Biochemist: The target is an mRNA interferase from Bacillales, and the binder is an antibody Fv.

Target sequence: MKRGDVYLADLSPVKGSEQGGKRPVVIIQNNTGNKYSPTVIVAAITGKINKAKIPTHVEIDADTYHLDMDSVILLEQIRTIDKKRLLERLTNLSEEKMKEVDNALAISVDLHPLT

Starting binder: VH: QVQLKQSGPGLVQPSQSLSITCTVSGFSVNSGRAHWVRQSPGKGLEWLGVIRGKRRKTYNTPFTSRLSINKDNSKSQVFFKMNSLQSNDTAIYYCARKSPFDYGVLAYWGQGTLVTVSA VL: DILLTQSPVILSVSPGERVSFSCRASQSKPYRGHWYQQRTNGSPRLLIKYDDYLDDGIPSRFSGSGSGTDFTLSINSVESEDIADYYCQQHQSNLLTFGAGTKLELK

A model of the two together, with the target as the first chain:
Amino acid sequence: MKRGDVYLADLSPVKGSEQGGKRPVVIIQNNTGNKYSPTVIVAAITGKINKAKIPTHVEIDADTYHLDMDSVILLEQIRTIDKKRLLERLTNLSEEKMKEVDNALAISVDLHPLT
Amino acid sequence: QVQLKQSGPGLVQPSQSLSITCTVSGFSVNSGRAHWVRQSPGKGLEWLGVIRGKRRKTYNTPFTSRLSINKDNSKSQVFFKMNSLQSNDTAIYYCARKSPFDYGVLAYWGQGTLVTVSA
Amino acid sequence: DILLTQSPVILSVSPGERVSFSCRASQSKPYRGHWYQQRTNGSPRLLIKYDDYLDDGIPSRFSGSGSGTDFTLSINSVESEDIADYYCQQHQSNLLTFGAGTKLELK
């Protein structure tokens, strides 16, 4: 498992406005953690294309990434989950797409250079 | 609510080609992955291949030289063709599909097409 | 390639008994086990996915588990309608691989 891999994961149970159920997630944890930790940090993916665009969302194309539908990575829906919640590896994102993810993640958690 | 209905021949001569059409009803006409699996006496279930899109096909290695899977989304149909049949290709041939949000499992199966290759 | 070995070939039980089906993968990989039922003259029916998830509409007497190379399907109280062949399956990278099956009979 590597950073940028997309897995089918079981995110249930959840509370309130959290993204739950079986859905794709992208691995955003560093690869040292991916190798040695029993847990992994992920961002939820949704197929709801009608969401208003915000800077923490990254669009991913179904044909390019072999998904069932065009999807959006939600960098505001970040979770640490046990690796047992990962059901199957679906695909991996390109380095270019992961640069978009990195930027959206930094915005989401307010990590950018202060000048 | 998804249903798969198969057509095609029962008896095939050696060295001939097999063609089976799988018609999908219910919903998600343009979505999902169509798999083909056969079942022969004594060997059980063998996965043959999958079509995910017009150019996105994966065939099980022993069948790559003689298998062709295609689809026509406007007709909700998947087409299976296998060339150069021999007697050990006698089997029931199934088309199958996954549920939404599941991967690597086959929730919907056609009724099967018995294909007999004369010895 | 990773082979799935099912044992035993035949299980004979009385109604109401608990029965377990065994499936072993030849290598330990992070692949989940899936299970299908096939009645005489029927198509395969998905029972269990991802080791222990019951598919929609499957009776709760069915359960599954998986650990390492070992995968188990259980019926906690066998009914006459459960007479069938049972197959384990894994999605192994680009392949779907099936076990050879176990036949369940009534005594």

How does the starting design sit?

Structural biologist: The prediction cannot place it on the target with confidence. All structures and outcomes here are computed, and none comes from an assay. HC and LC mark the binder's heavy and light chains, each numbered sequentially, and residues without either label are the target's. Each design is compared with the best so far, the reference.

Biochemist: Is HC Asp102 to Met, in CDR-H3, likely to make the binder stickier?

Structural biologist: Yes, likely far stickier, and this becomes the reference. A defined pose appears, with HC Met102 resting against target Lys22. Methionine may suit the hydrocarbon stem of that lysine, and removing a negative charge may ease the approach to target Glu88.

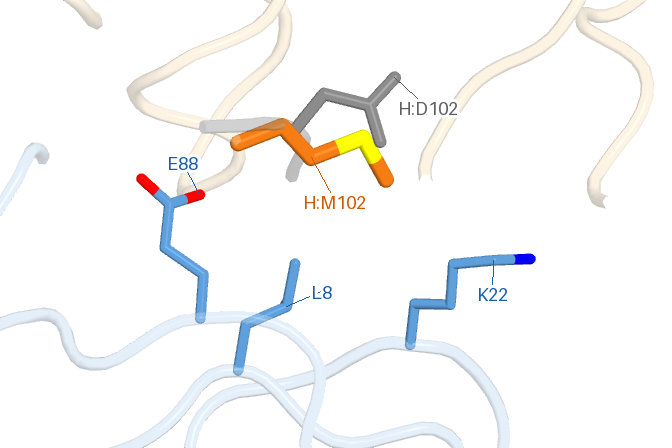
HC Asp102 to Met beside target Leu8, Lys22 and Glu88, with the old side chain gray, the new one orange and target residues blue. In every panel, a dashed line is a polar contact in that particular model; the discussion ignores those that don't recur across predictions.

Biochemist: Would you label LC Tyr50 to Leu, in CDR-L2, beneficial, detrimental or neutral?

Structural biologist: Strongly detrimental, by prediction. The tyrosine lies against target Leu8 and Leu87 and hydrogen-bonds to Glu88, all on strands. With leucine, no reliable pose emerges. It keeps the hydrophobic character, but probably cannot replace a flat ring with a polar tip.

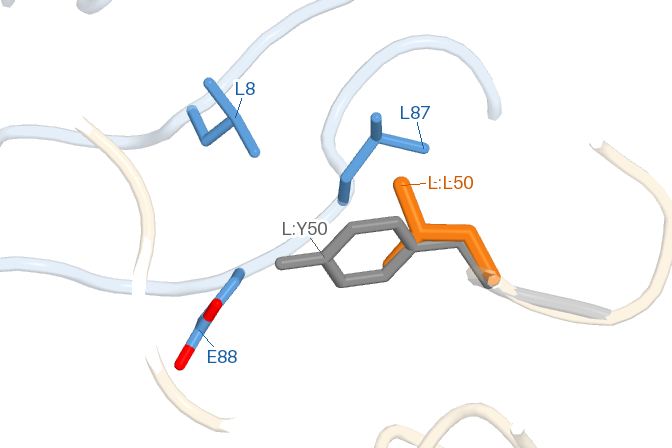
LC Tyr50 to Leu, overlaid on the reference pose, with target Leu8, Leu87 and Glu88.

Biochemist: With HC Tyr103 to Asn, in CDR-H3, is binding increased, decreased or unchanged?

Structural biologist: Predicted binding is increased, so this is the new reference. The tyrosine hydrogen-bonds to the backbone of target His66 and touches Asp68 and Leu90. Asparagine gives those up, keeping only the bond from its own backbone to Glu88. The contacts don't explain the gain, though a smaller polar residue may let the loop settle more comfortably.

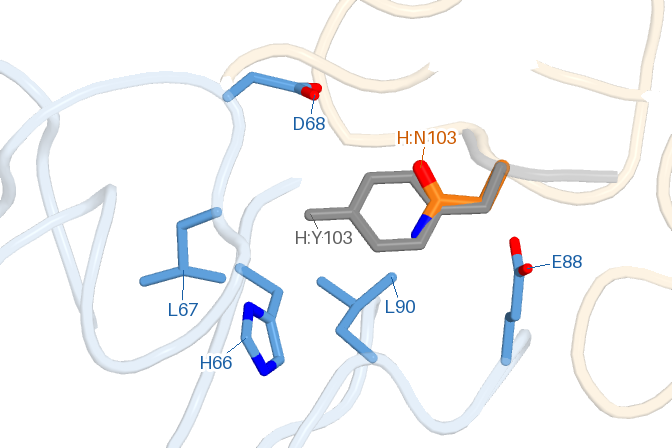
HC Tyr103 to Asn with target His66, Leu67, Asp68, Glu88 and Leu90.

Biochemist: Is the LC Tyr53 to Val variant, in CDR-L2, predicted to bind more strongly?

Structural biologist: No, it appears to bind much more weakly. The tyrosine hydrogen-bonds to target Asp10 and nestles against Asp10, Lys22 and Leu87. Valine, short and nonpolar, reaches only Lys22. HC Arg56 also loses its hydrogen bond to His66, and the backbones of HC Asn103 and HC Gly104 release Glu88, suggesting that the ring steadies the wider interface.

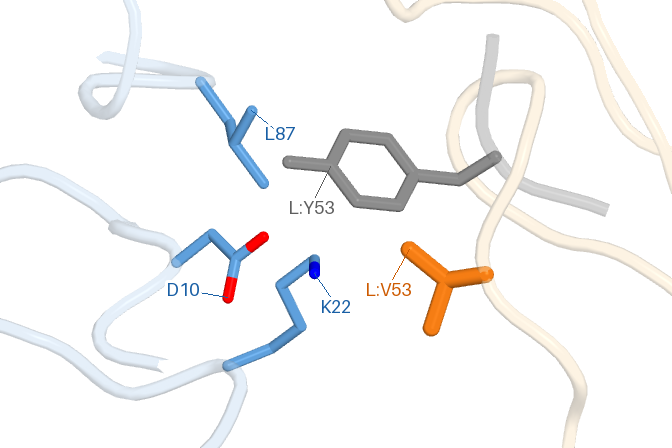
LC Tyr53 to Val with target Asp10, Lys22 and Leu87.

Biochemist: Should HC Arg33 to Leu, in CDR-H1, make the binder stickier?

Structural biologist: No, binding is likely about the same, and the reference stays. The arginine forms a salt bridge with target Asp68 and a hydrogen bond to the His66 backbone, whereas leucine only grazes Asp68. Perhaps those polar contacts gain little over what water offers.

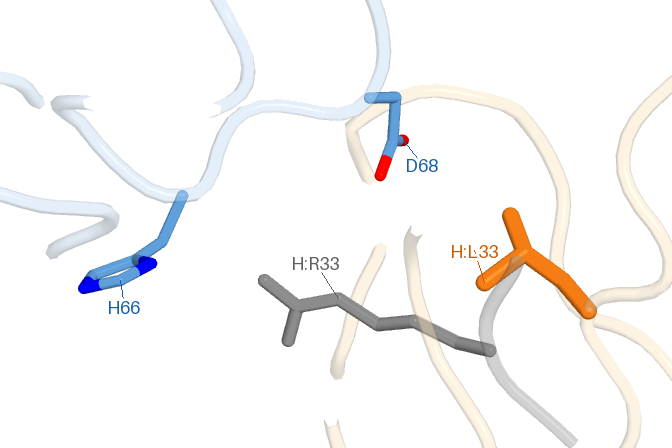
HC Arg33 to Leu with target His66 and Asp68.

Biochemist: Which label fits LC Tyr50 to Leu, now that the reference carries HC Asn103?

Structural biologist: Again strongly detrimental in the prediction. The pose shifts, and leucine finds no lasting contact in place of the tyrosine's hold on target Leu8, Leu87 and Glu88. The hydrogen bonds from HC Arg56 to His66, and from the HC Asn103 and HC Gly104 backbones to Glu88, also go. The tyrosine seems to help position the whole binder.

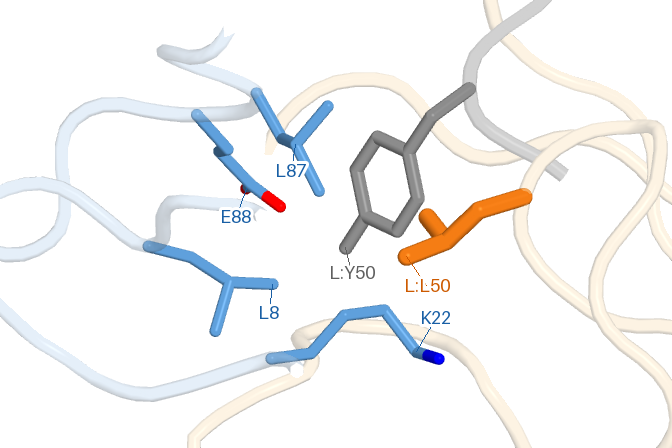
LC Tyr50 to Leu with target Leu8, Lys22, Leu87 and Glu88.

Biochemist: How would you classify the effect of HC Arg56 to Leu, in CDR-H2?

Structural biologist: Computed binding is essentially unchanged, so the reference keeps arginine. That residue both leans on target His66 and hydrogen-bonds to it. Leucine preserves the packing without the bond, which suggests the bond contributes little.

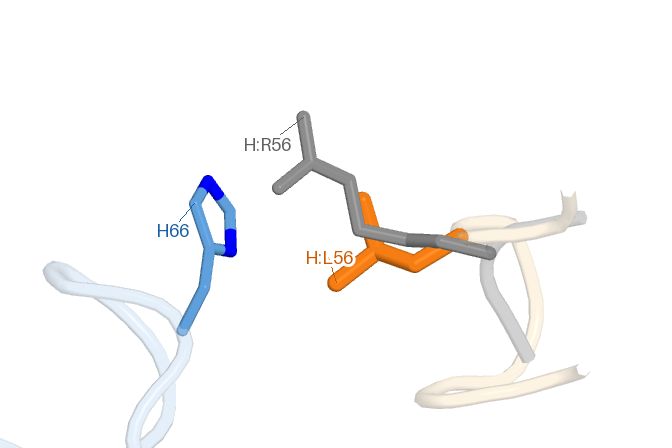
HC Arg56 to Leu with target His66.

Biochemist: Is the LC Tyr53 to Asp variant predicted to bind more strongly?

Structural biologist: No, it appears to bind more weakly. Aspartate merely brushes target Lys22, abandoning Asp10 and Leu87. The HC Asn103 and HC Gly104 backbones release Glu88, and LC Arg32 loses its bond to the Lys84 backbone. In return, the HC Asn103 side chain engages Glu88 and LC Tyr50 meets Lys22. That rearrangement may be why the predicted loss is smaller than with valine, though neither replaces the ring.

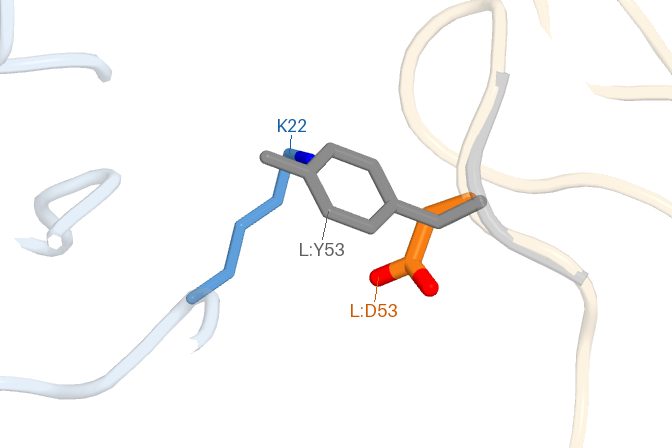
LC Tyr53 to Asp with target Lys22, the reference binder overlaid on the new pose.

Biochemist: Is LC Arg32 to Trp, in CDR-L1, likely to give a stickier binder?

Structural biologist: No, likely far less sticky. Arginine hydrogen-bonds to the backbone of target Lys84 and Leu86 while lying along Leu87. Tryptophan still touches Leu87 and bonds to that residue's backbone instead, but HC Arg56 comes off His66, and the CDR-H3 backbone bonds to Glu88 disappear. A rigid ring probably cannot mimic arginine's flexible reach and spread of donors.

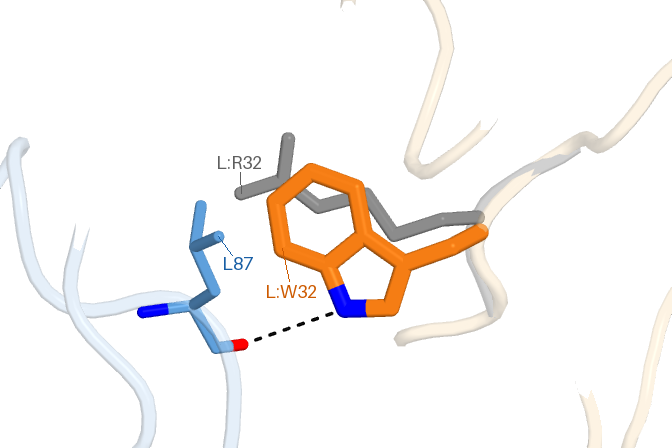
LC Arg32 to Trp with target Leu87, the reference binder overlaid on the new pose.

Biochemist: Is LC Tyr50 to Asn beneficial, detrimental or neutral?

Structural biologist: It is predicted to be strongly detrimental. The binder no longer settles into a trustworthy pose. Asparagine can donate hydrogen bonds, but is probably too short to reach target Glu88 and too polar to cover Leu8 and Leu87. Taken with leucine, this suggests the site needs the ring and hydroxyl together.

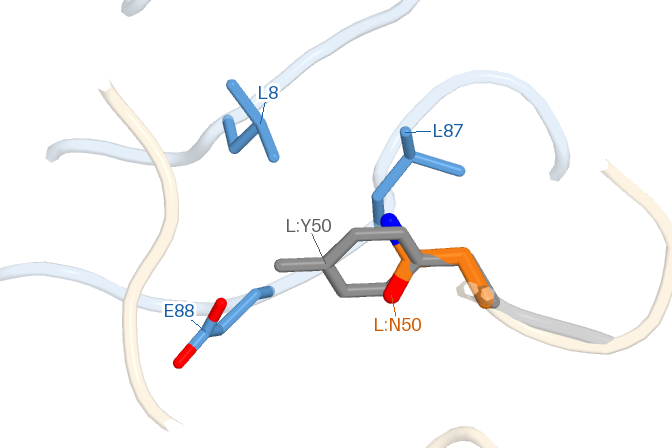
LC Tyr50 to Asn, overlaid on the reference pose, with target Leu8, Leu87 and Glu88.

Biochemist: Does HC Asn103 to Ala increase binding, decrease it or leave it unchanged?

Structural biologist: Predicted binding is sharply decreased. The pose becomes uncertain, although asparagine contacts target Glu88 only through its backbone, which alanine shares. The contacts leave this unexplained, but small size alone evidently does not account for asparagine's advantage.

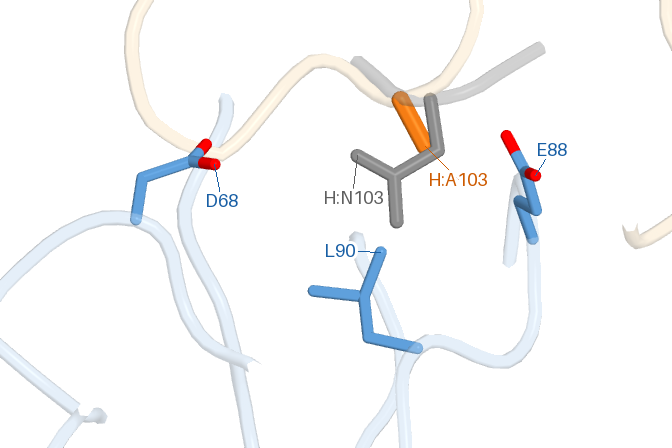
HC Asn103 to Ala with target Asp68, Glu88 and Leu90.

Biochemist: Is stronger binding predicted for the HC Arg33 to Tyr variant?

Structural biologist: No, it appears comparable, and the reference stands. Tyrosine only skims target His66 and Asp68, giving up the arginine's hydrogen bond and salt bridge, and the HC Gly104 backbone bond to Glu88 also goes. As with leucine, the position seems tolerant.

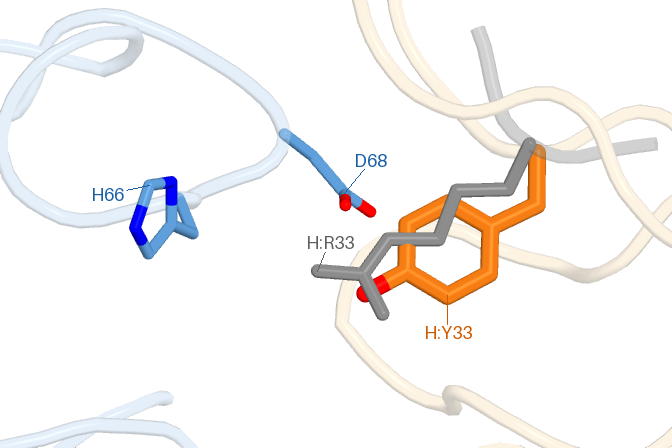
HC Arg33 to Tyr with target His66 and Asp68.

Biochemist: Would HC Asn103 to Phe make the binder stickier?

Structural biologist: No, likely much less sticky. The reference pose, with its backbone bond to target Glu88, gives way to an uncertain placement. Bulk alone is an unlikely cause, since tyrosine supports a pose here. Asparagine and tyrosine have polar groups that alanine and phenylalanine lack, so polarity may matter near the acidic Asp68 and Glu88.

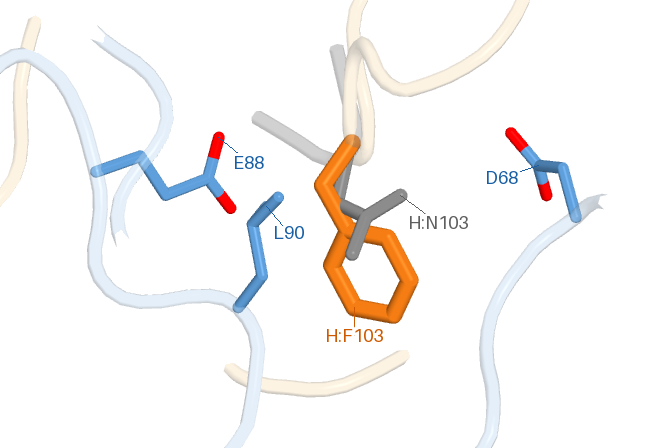
HC Asn103 to Phe with target Asp68, Glu88 and Leu90.

Biochemist: What label would you give HC Gly104 to Tyr, in CDR-H3?

Structural biologist: Detrimental, according to the prediction. The glycine backbone hydrogen-bonds to target Glu88, whereas tyrosine makes only glancing contact with it. LC His91, in CDR-L3, loses its own bond to Glu88 too. A large side chain may crowd this spot or disfavor a loop shape that glycine allows.

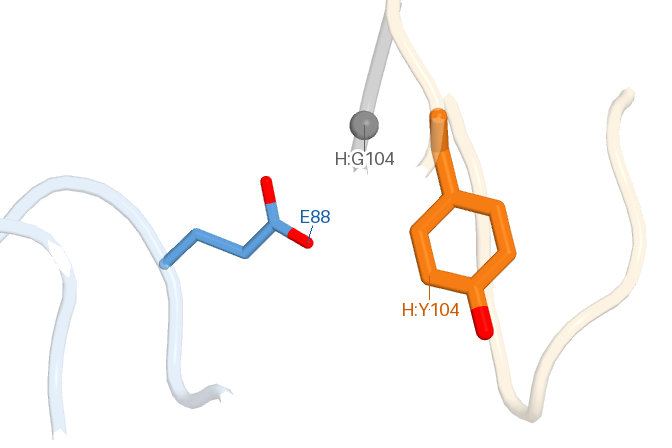
HC Gly104 to Tyr with target Glu88.

Biochemist: How would you classify binding after HC Phe101 to Trp, in CDR-H3?

Structural biologist: Increased, by prediction, and this becomes the reference. Both rings sit against target Pro24, Leu67, Asp68 and Met69, with the binder backbone hydrogen-bonded to Asp68. Tryptophan drops the contact with Leu90 and gains no new partner, so the reason is unclear. Its broader ring may fill this largely hydrophobic patch better.

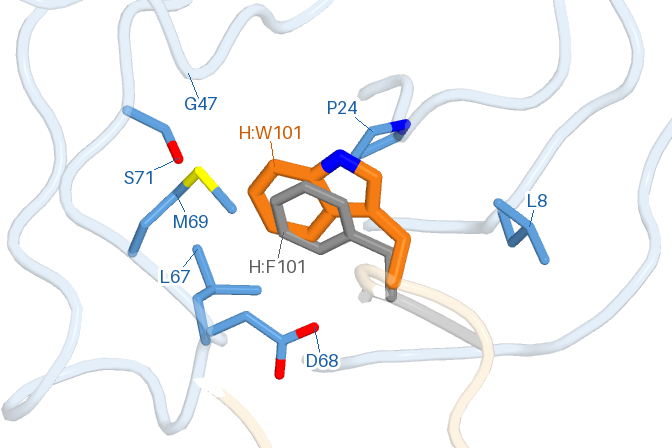
HC Phe101 to Trp with target Leu8, Pro24, Gly47, Leu67, Asp68, Met69 and Ser71.

Biochemist: Which design is best overall?

Structural biologist: The one carrying HC Trp101, HC Met102 and HC Asn103. It has a confidently modelled interface and is predicted to bind far better than the starting design.

Final binder: VH: QVQLKQSGPGLVQPSQSLSITCTVSGFSVNSGRAHWVRQSPGKGLEWLGVIRGKRRKTYNTPFTSRLSINKDNSKSQVFFKMNSLQSNDTAIYYCARKSPWMNGVLAYWGQGTLVTVSA VL: DILLTQSPVILSVSPGERVSFSCRASQSKPYRGHWYQQRTNGSPRLLIKYDDYLDDGIPSRFSGSGSGTDFTLSINSVESEDIADYYCQQHQSNLLTFGAGTKLELK

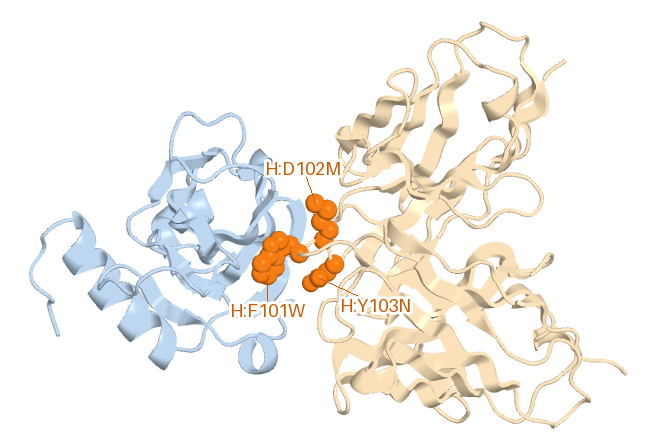
The final complex, with the target pale blue, the binder pale orange and the side chains that differ from the start as orange spheres.

Biochemist: What does this target want from a binder?

Structural biologist: The predictions favor CDR-H3 and the LC loops gathering around target Leu87 and Glu88. In CDR-H3, they prefer a large aromatic at HC 101 against Pro24 and the Leu67 to Met69 loop, and methionine over aspartate at HC 102 beside Lys22. Asparagine at HC 103 and glycine at HC 104 present their backbones to Glu88.

On the LC side, they favor tyrosines at 50 and 53, whose rings cover hydrophobic surface while their hydroxyls reach Glu88 and Asp10, and arginine at 32 for the Lys84 and Leu86 backbone. LC His91 bonds to Glu88 and HC Lys98 forms a salt bridge with Asp68, but neither is tested by substitution. HC 33 and HC 56 tolerate the replacements tried, with no predicted gain.

The changes to avoid, on these predictions, are smaller residues in place of either LC tyrosine, tryptophan at LC 32, nonpolar side chains at HC 103 and bulk at HC 104.